# Reading a nanobody interface with a sulfurtransferase

The starting design is a 125-residue nanobody that sits against a rhodanese-related sulfurtransferase from Bacillota, mainly through its CDR1 and CDR3 loops. All structures and binding outcomes here are computed predictions; none is measured.

Target sequence: MGLFNLFKHVDINAEVEAMKAIENAVLLDVRSKEEYLGGHIPGSKNVPVENIEKVVDVIADKNTPVFVYCLRGSRSASAVSAMEKMGYTNAKSIGGIVSYKGKTVIGSN

Starting nanobody, numbered sequentially: DVQLVESGGGLVQAGGSLRLSCAASGFPIDIFFVYWGRQAPGKGREWVSGMSSGGGDTAYASSVKGRFTISRDNAKNTLYLQMNNLKPEDTALYYCAKQSGSSGYTKFDFDSSYWGQGTQVTVSS

In silico complex, binder last:
Amino acid sequence: MGLFNLFKHVDINAEVEAMKAIENAVLLDVRSKEEYLGGHIPGSKNVPVENIEKVVDVIADKNTPVFVYCLRGSRSASAVSAMEKMGYTNAKSIGGIVSYKGKTVIGSN
Amino acid sequence: DVQLVESGGGLVQAGGSLRLSCAASGFPIDIFFVYWGRQAPGKGREWVSGMSSGGGDTAYASSVKGRFTISRDNAKNTLYLQMNNLKPEDTALYYCAKQSGSSGYTKFDFDSSYWGQGTQVTVSS
């Protein structure tokens, strides 16, 4: 039944660039703390998907546009589904850092 | 809250044109996948046309390709569907939809989308 004639994967590189044009947007890394410390996209915040309920302490305004990534995309989809139930209706999964071609940084920055 | 409000439907003769509007609120229309669907009386929901979050890619169901054009105005947070050369089989309730942010790719997923109430289009012969 008239399913899908257009199928386009989310491109984390394009999404990170698009985010820069949005005032107050947040980039959220939902990988483990260890993964984040080992290399992450600059400016991202870290809330592991296992503890996603704590996002309320990191992003208080539930209207915030939140661009969520993980390693390959599955954890970020799960995280966004949970965040939507918590009222974060402007959150979106943008895929995995394995496909990110920009610079990453090490440590807690 | 996510809200989608469709307008522009009506009664039109076959061969005529209509332009539908979908005013979105609660989210920026240009960062999510949005699309038009329709439901004719006694039928299941049918995908009509969609637009990628970046706006660079559009897609159309084969039954409307060449006759319908999807577009948007980011400043007004509004999605449009220009419908030309309308046919009686285009008669349906037309609604716009926002795909859930949890999807890792653009696709038309009726069960996980946020819906408007729809606007009726009736095409007479």

In CDR1, the I31 backbone hydrogen-bonds to target K92, and F32 rests against target N90, A91 and K92. In CDR3, S100 and G101 hydrogen-bond to target E84, while G101 and G104 pair backbones with target S93 and V10, respectively. Binder A59, Y105 and F108 meet the target's N-terminal loop.

Each variant makes one substitution in the incumbent, the best nanobody so far.

## F108I

Does the F108I variant lose affinity for the target? No, predicted affinity is about the same. In CDR3, the phenylalanine lies against target F4, whereas isoleucine only grazes target F7. Binder F32 also loses contact with target K92. The ring seems dispensable, but the starting design remains the incumbent.

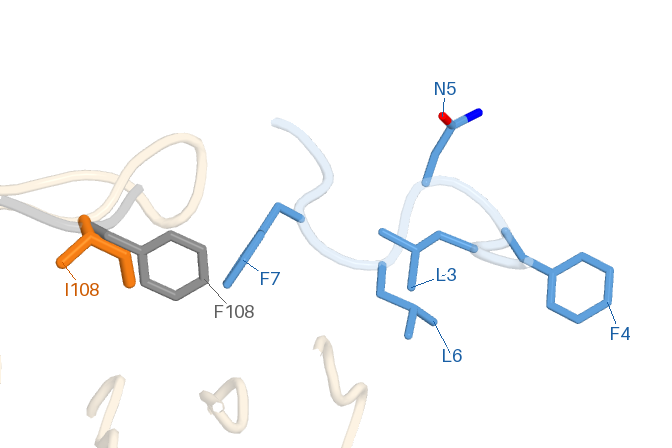
F108I beside target L3 to F7, with the old side chain gray, the new one orange and target residues blue. The close-ups each come from a single predicted structure, whose polar contacts are dashed; only those that persist from model to model count as bonds in the text.

## K98L

Does K98L cost us anything in binding? Yes, predicted binding falls sharply. This CDR3 lysine only brushes target T89, yet with leucine the nanobody cannot be placed reliably. So faint a contact does not explain the loss; perhaps lysine supports the loop's shape. K98 stays.

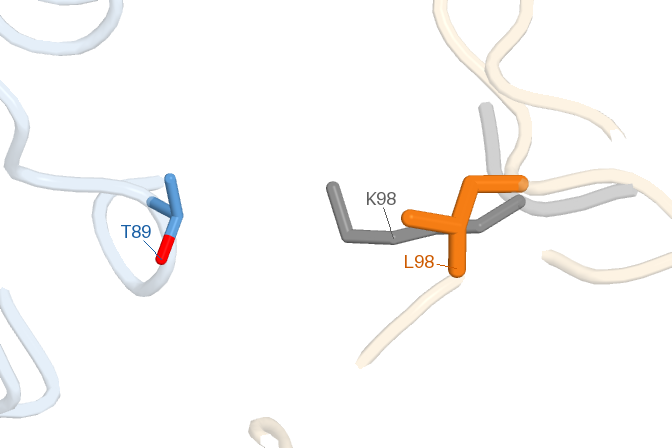
K98L laid onto the incumbent's pose, near target T89.

## Y105D

With Y105D, would the binder hold the target more firmly? No, it is predicted to hold about as firmly as before. The CDR3 tyrosine touches target F7 and H9, and aspartate keeps only F7. Binder W47 and F108 gain contact with target L6, which may compensate. The incumbent stands.

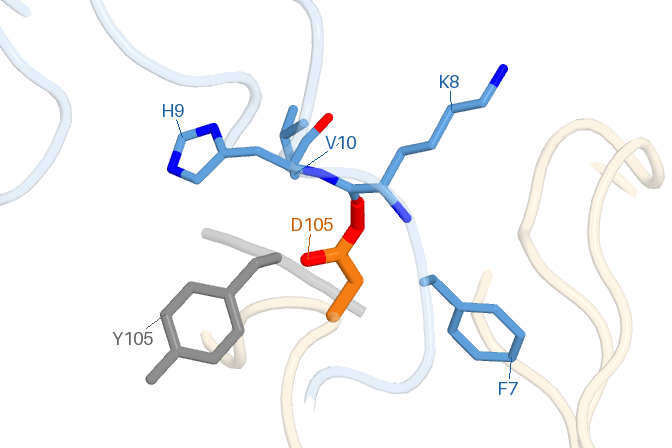
Y105D with target F7, K8, H9 and V10.

## G54F

Is the G54F variant likely to gain or lose affinity? It is predicted to gain. The CDR2 glycine has no steady contact, while phenylalanine reaches target E15 and A18 on a helix, along with I22 and F67. The ring probably covers a largely nonpolar patch that glycine leaves exposed. This variant becomes the incumbent.

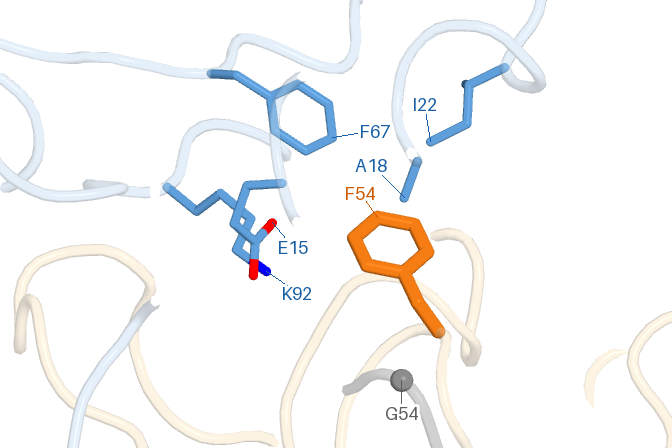
G54F with target E15, A18, I22, F67 and K92.

## F27Y

How does the F27Y variant fare against the incumbent? It fares worse in the prediction. Either ring at this CDR1 position scarcely reaches target N90, and binder K98 gains a hydrogen bond to the backbone of target T89. These contacts leave the cost of the added hydroxyl unexplained. F27 is retained.

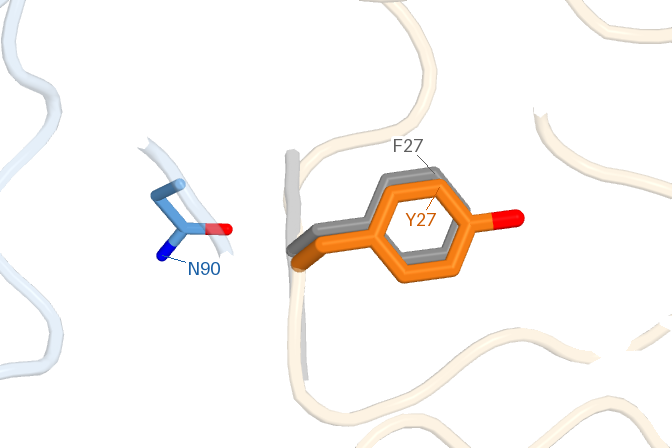
F27Y near target N90.

## T106W

Does the T106W variant lose affinity? No, modelled affinity is preserved. In CDR3, threonine skims target F7 and K8, while tryptophan lies against K8 and V10 and pairs backbones with K8. Binder A59 loses target L6, however, so the gains and losses may cancel. The substitution is not carried forward.

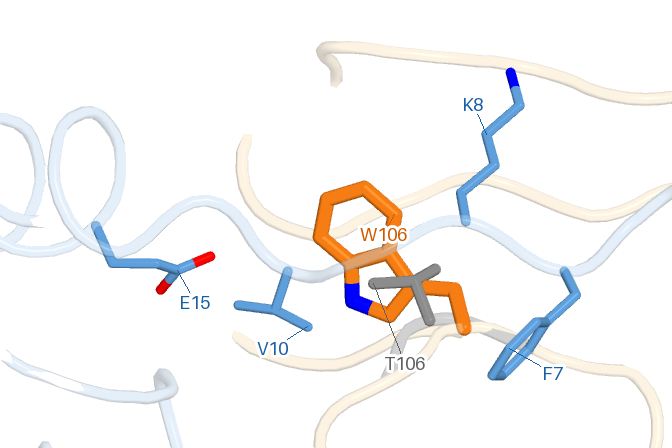
T106W with target F7, K8, V10 and E15.

## F32N

Does F32N cost us any binding? Yes, the predicted loss is large. The CDR1 ring spans target N90, A91 and K92, where a loop enters a strand, and asparagine yields no dependable pose. A small polar amide probably cannot replace that broad packing surface. F32 stays.

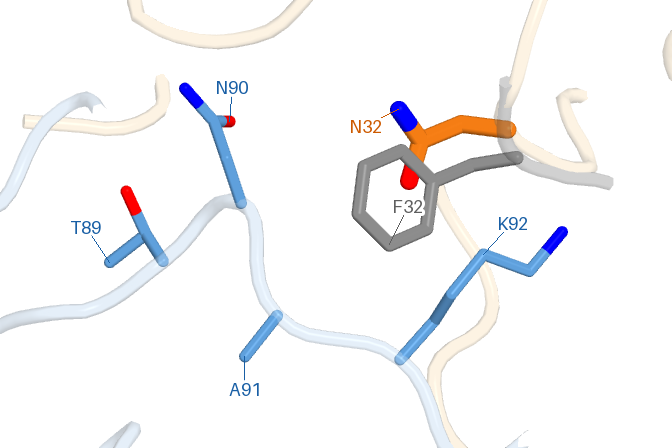
F32N laid onto the incumbent's pose, beside target T89 to K92.

## Y105L

Would Y105L give the binder a firmer hold? No, the computed hold is much the same. The incumbent's tyrosine touches target H9, whereas leucine meets target V10, S93 and I94. This looks like an even trade of packing partners, and the incumbent is unchanged.

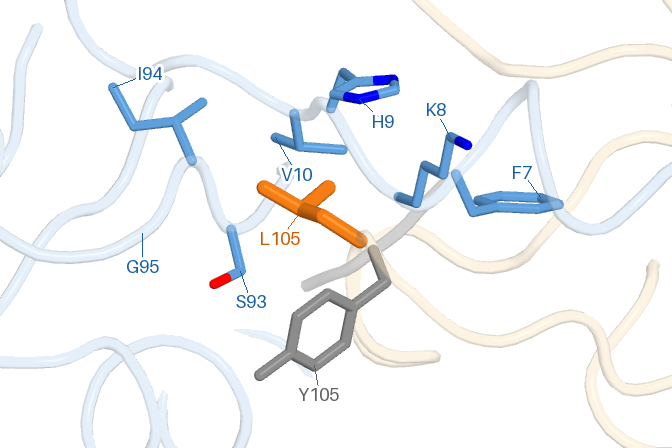
Y105L with target F7 to V10 and S93 to G95.

## S100K

Is the S100K variant likely to gain or lose affinity? It is expected to lose. The CDR3 serine hydrogen-bonds to E84 on a target helix, and with lysine the binder's placement becomes uncertain. Although its charge complements glutamate, lysine may be too long for a site that suits a short hydroxyl group. S100 is kept.

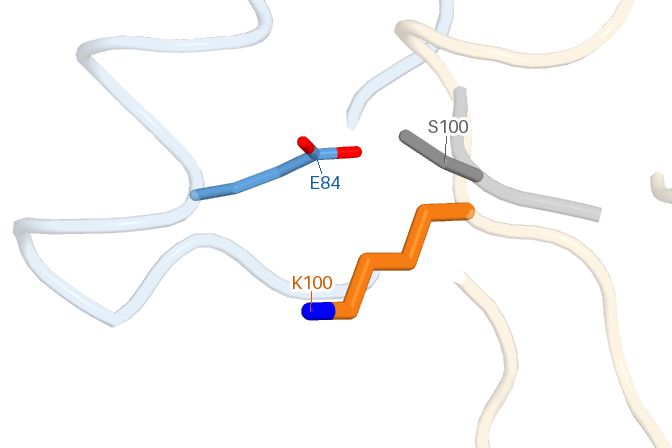
S100K beside target E84.

## Y105E

How does the Y105E variant compare with the incumbent? It is predicted to fare far better. Tyrosine's contact with target H9 gives way to packing against target V10 and backbone pairing with target F7. Binder T106 now pairs backbones with target L6, binder S53 hydrogen-bonds to target K92, and binder K98 to the backbone of target T89, although binder F32 loses target K92.

Since neither aspartate nor leucine helps here, glutamate's combination of reach and charge may be what settles CDR3 along the target's N-terminal loop. Y105E joins G54F in the incumbent.

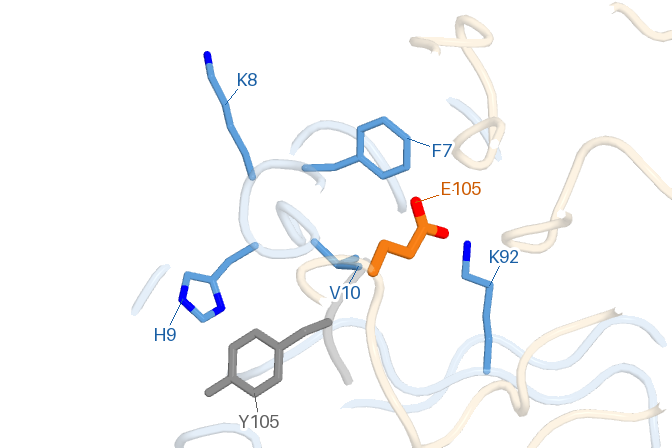
Y105E with target F7 to V10 and K92.

## F54K

Does the F54K variant lose affinity? Yes, predicted affinity drops. Lysine forms a salt bridge with target E15 but gives up A18, I22 and F67, and brings its positive charge near target K92. Binder T106 gains backbone pairing with target N5, while binder E105 loses target V10. The ion pair apparently cannot repay the lost nonpolar packing and possible repulsion. F54 stays.

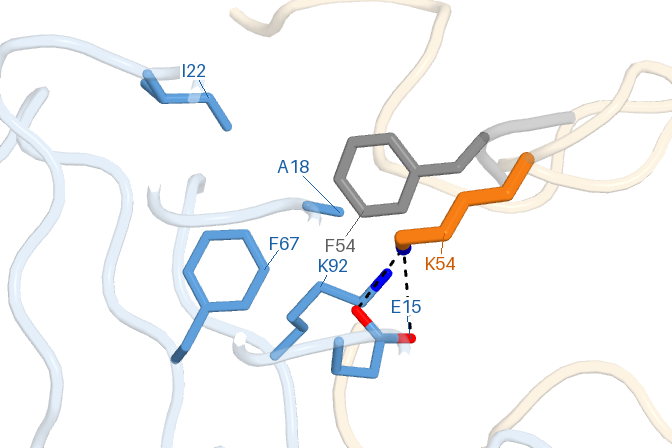
F54K with target E15, A18, I22, F67 and K92.

## S100K alongside Y105E

Does S100K cost us binding in this background? Yes, a great deal of predicted binding is lost. Lysine lies against target E84 without serine's hydrogen bond. Binder S102 picks up hydrogen bonds to that glutamate, while binder S53 loses its bond to target K92. Both lysine variants suggest that geometry matters more here than opposite charge, and the incumbent keeps serine.

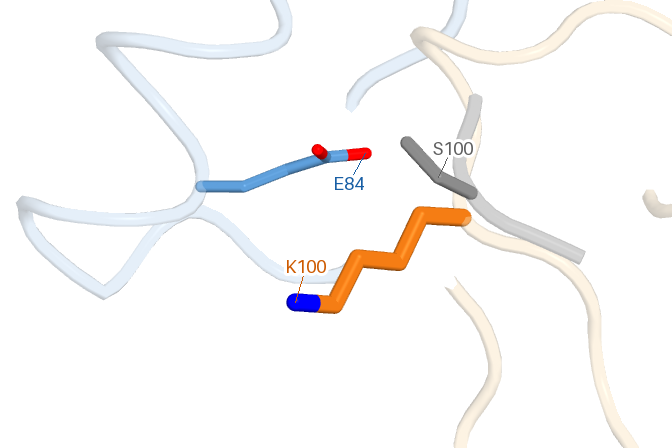
S100K and target E84.

## G101Y

With G101Y, would the binder hold on more firmly? No, far less firmly, according to the prediction. This CDR3 glycine uses its backbone to hydrogen-bond with target E84 and S93, and the tyrosine variant finds no convincing fit. Such a close backbone approach probably leaves no room for a ring. G101 remains.

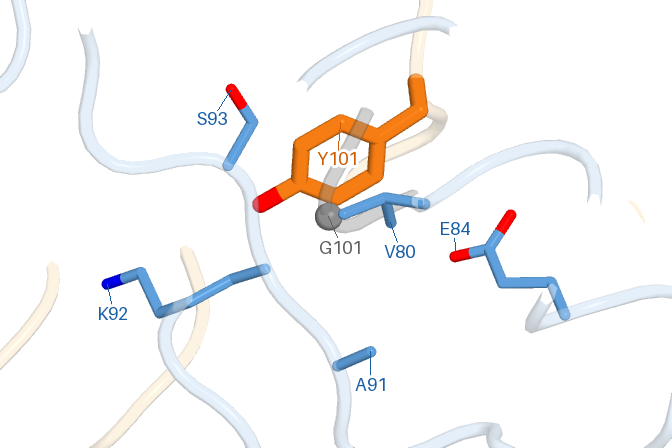
G101Y laid onto the incumbent's pose, among target V80, E84 and A91 to S93.

## F108I alongside G54F and Y105E

Is F108I likely to gain or lose affinity in this background? It is predicted to gain. Both side chains rest on target L6, so the contacts do not explain the difference. The smaller, branched isoleucine may suit that leucine better, whereas the starting design's ring faces target F4. A neutral substitution can thus matter once its surroundings change. F108I enters the incumbent.

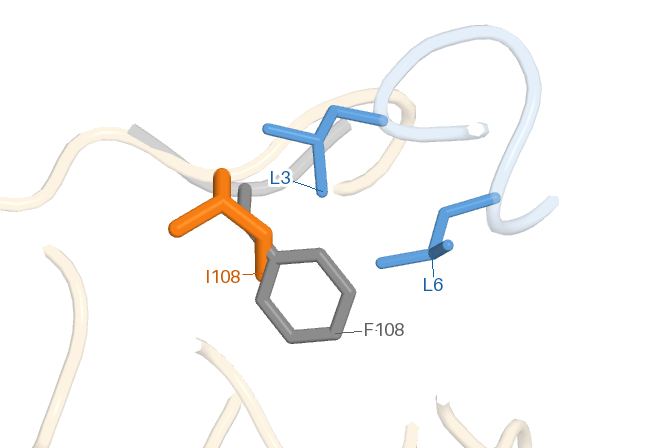
F108I with target L3 and L6.

## T106V

How does the T106V variant fare against the incumbent? Its computed binding is worse. Threonine touches target N5 and H9 and pairs backbones with target L6, but valine keeps only H9. Binder E105 also loses target V10. Valine replaces a hydroxyl with a methyl group, so the hydroxyl may support the loop arrangement seen with Y105E; the tolerated tryptophan precedes that arrangement. T106 stays.

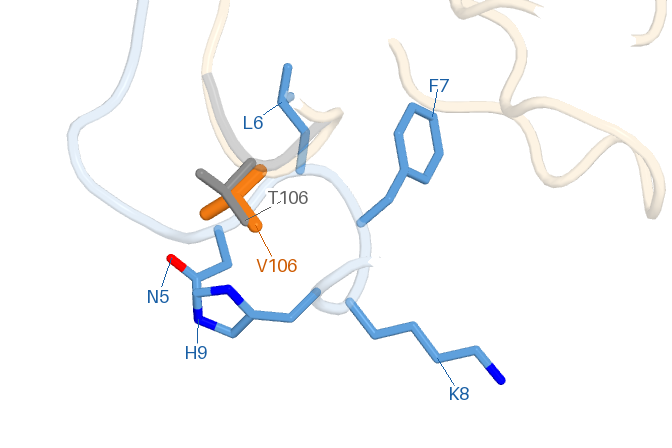
T106V with target N5 to H9.

## P28I

Does the P28I variant lose affinity? No, it gains predicted affinity. The CDR1 proline hardly touches target N90, whereas isoleucine's backbone hydrogen-bonds to it. Binder G26 shifts its backbone hydrogen bond from target N90 to T89, binder I31 gains target I22 and F67, and binder Y114 leaves target T89. Removing proline frees a backbone NH and relaxes a constraint, which may let CDR1 settle closer. P28I is carried forward.

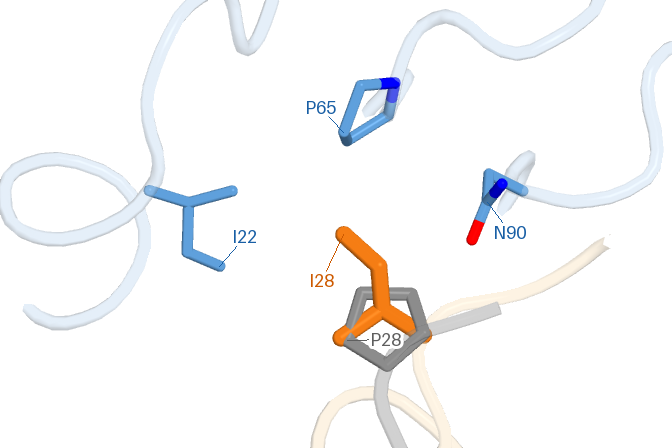
P28I with target I22, P65 and N90.

## The design with P28I, G54F, Y105E and F108I

The best design overall is: DVQLVESGGGLVQAGGSLRLSCAASGFIIDIFFVYWGRQAPGKGREWVSGMSSFGGDTAYASSVKGRFTISRDNAKNTLYLQMNNLKPEDTALYYCAKQSGSSGETKIDFDSSYWGQGTQVTVSS

It is predicted to bind far better than the start, with a confidently modelled interface in which binder E105 also forms a salt bridge with target K92.

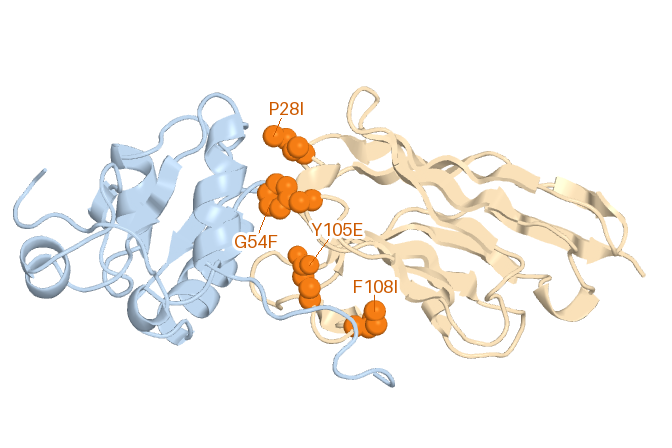
The whole final complex, with the target pale blue, the binder pale orange and the side chains changed by P28I, G54F, Y105E and F108I as orange spheres.

## What this target wants from a binder

The predictions favor aromatic rings at binder position 32, against target N90 and A91, and at position 54, over target A18, I22 and F67. Near target E84 and S93, they favor the binder's small, hydrogen-bonding S100 and G101. Along the target's N-terminal loop, they prefer glutamate at binder 105, threonine at 106 and, in that setting, isoleucine at 108. At binder 28, isoleucine is preferred to proline, possibly for its freer backbone.

The predictions disfavor lysine at binder 54 or 100, even beside a target glutamate, as well as a bulky ring at 101 or a small amide at 32. They also favor keeping binder F27 and K98, whose replacements are costly despite their sparse contact with the target.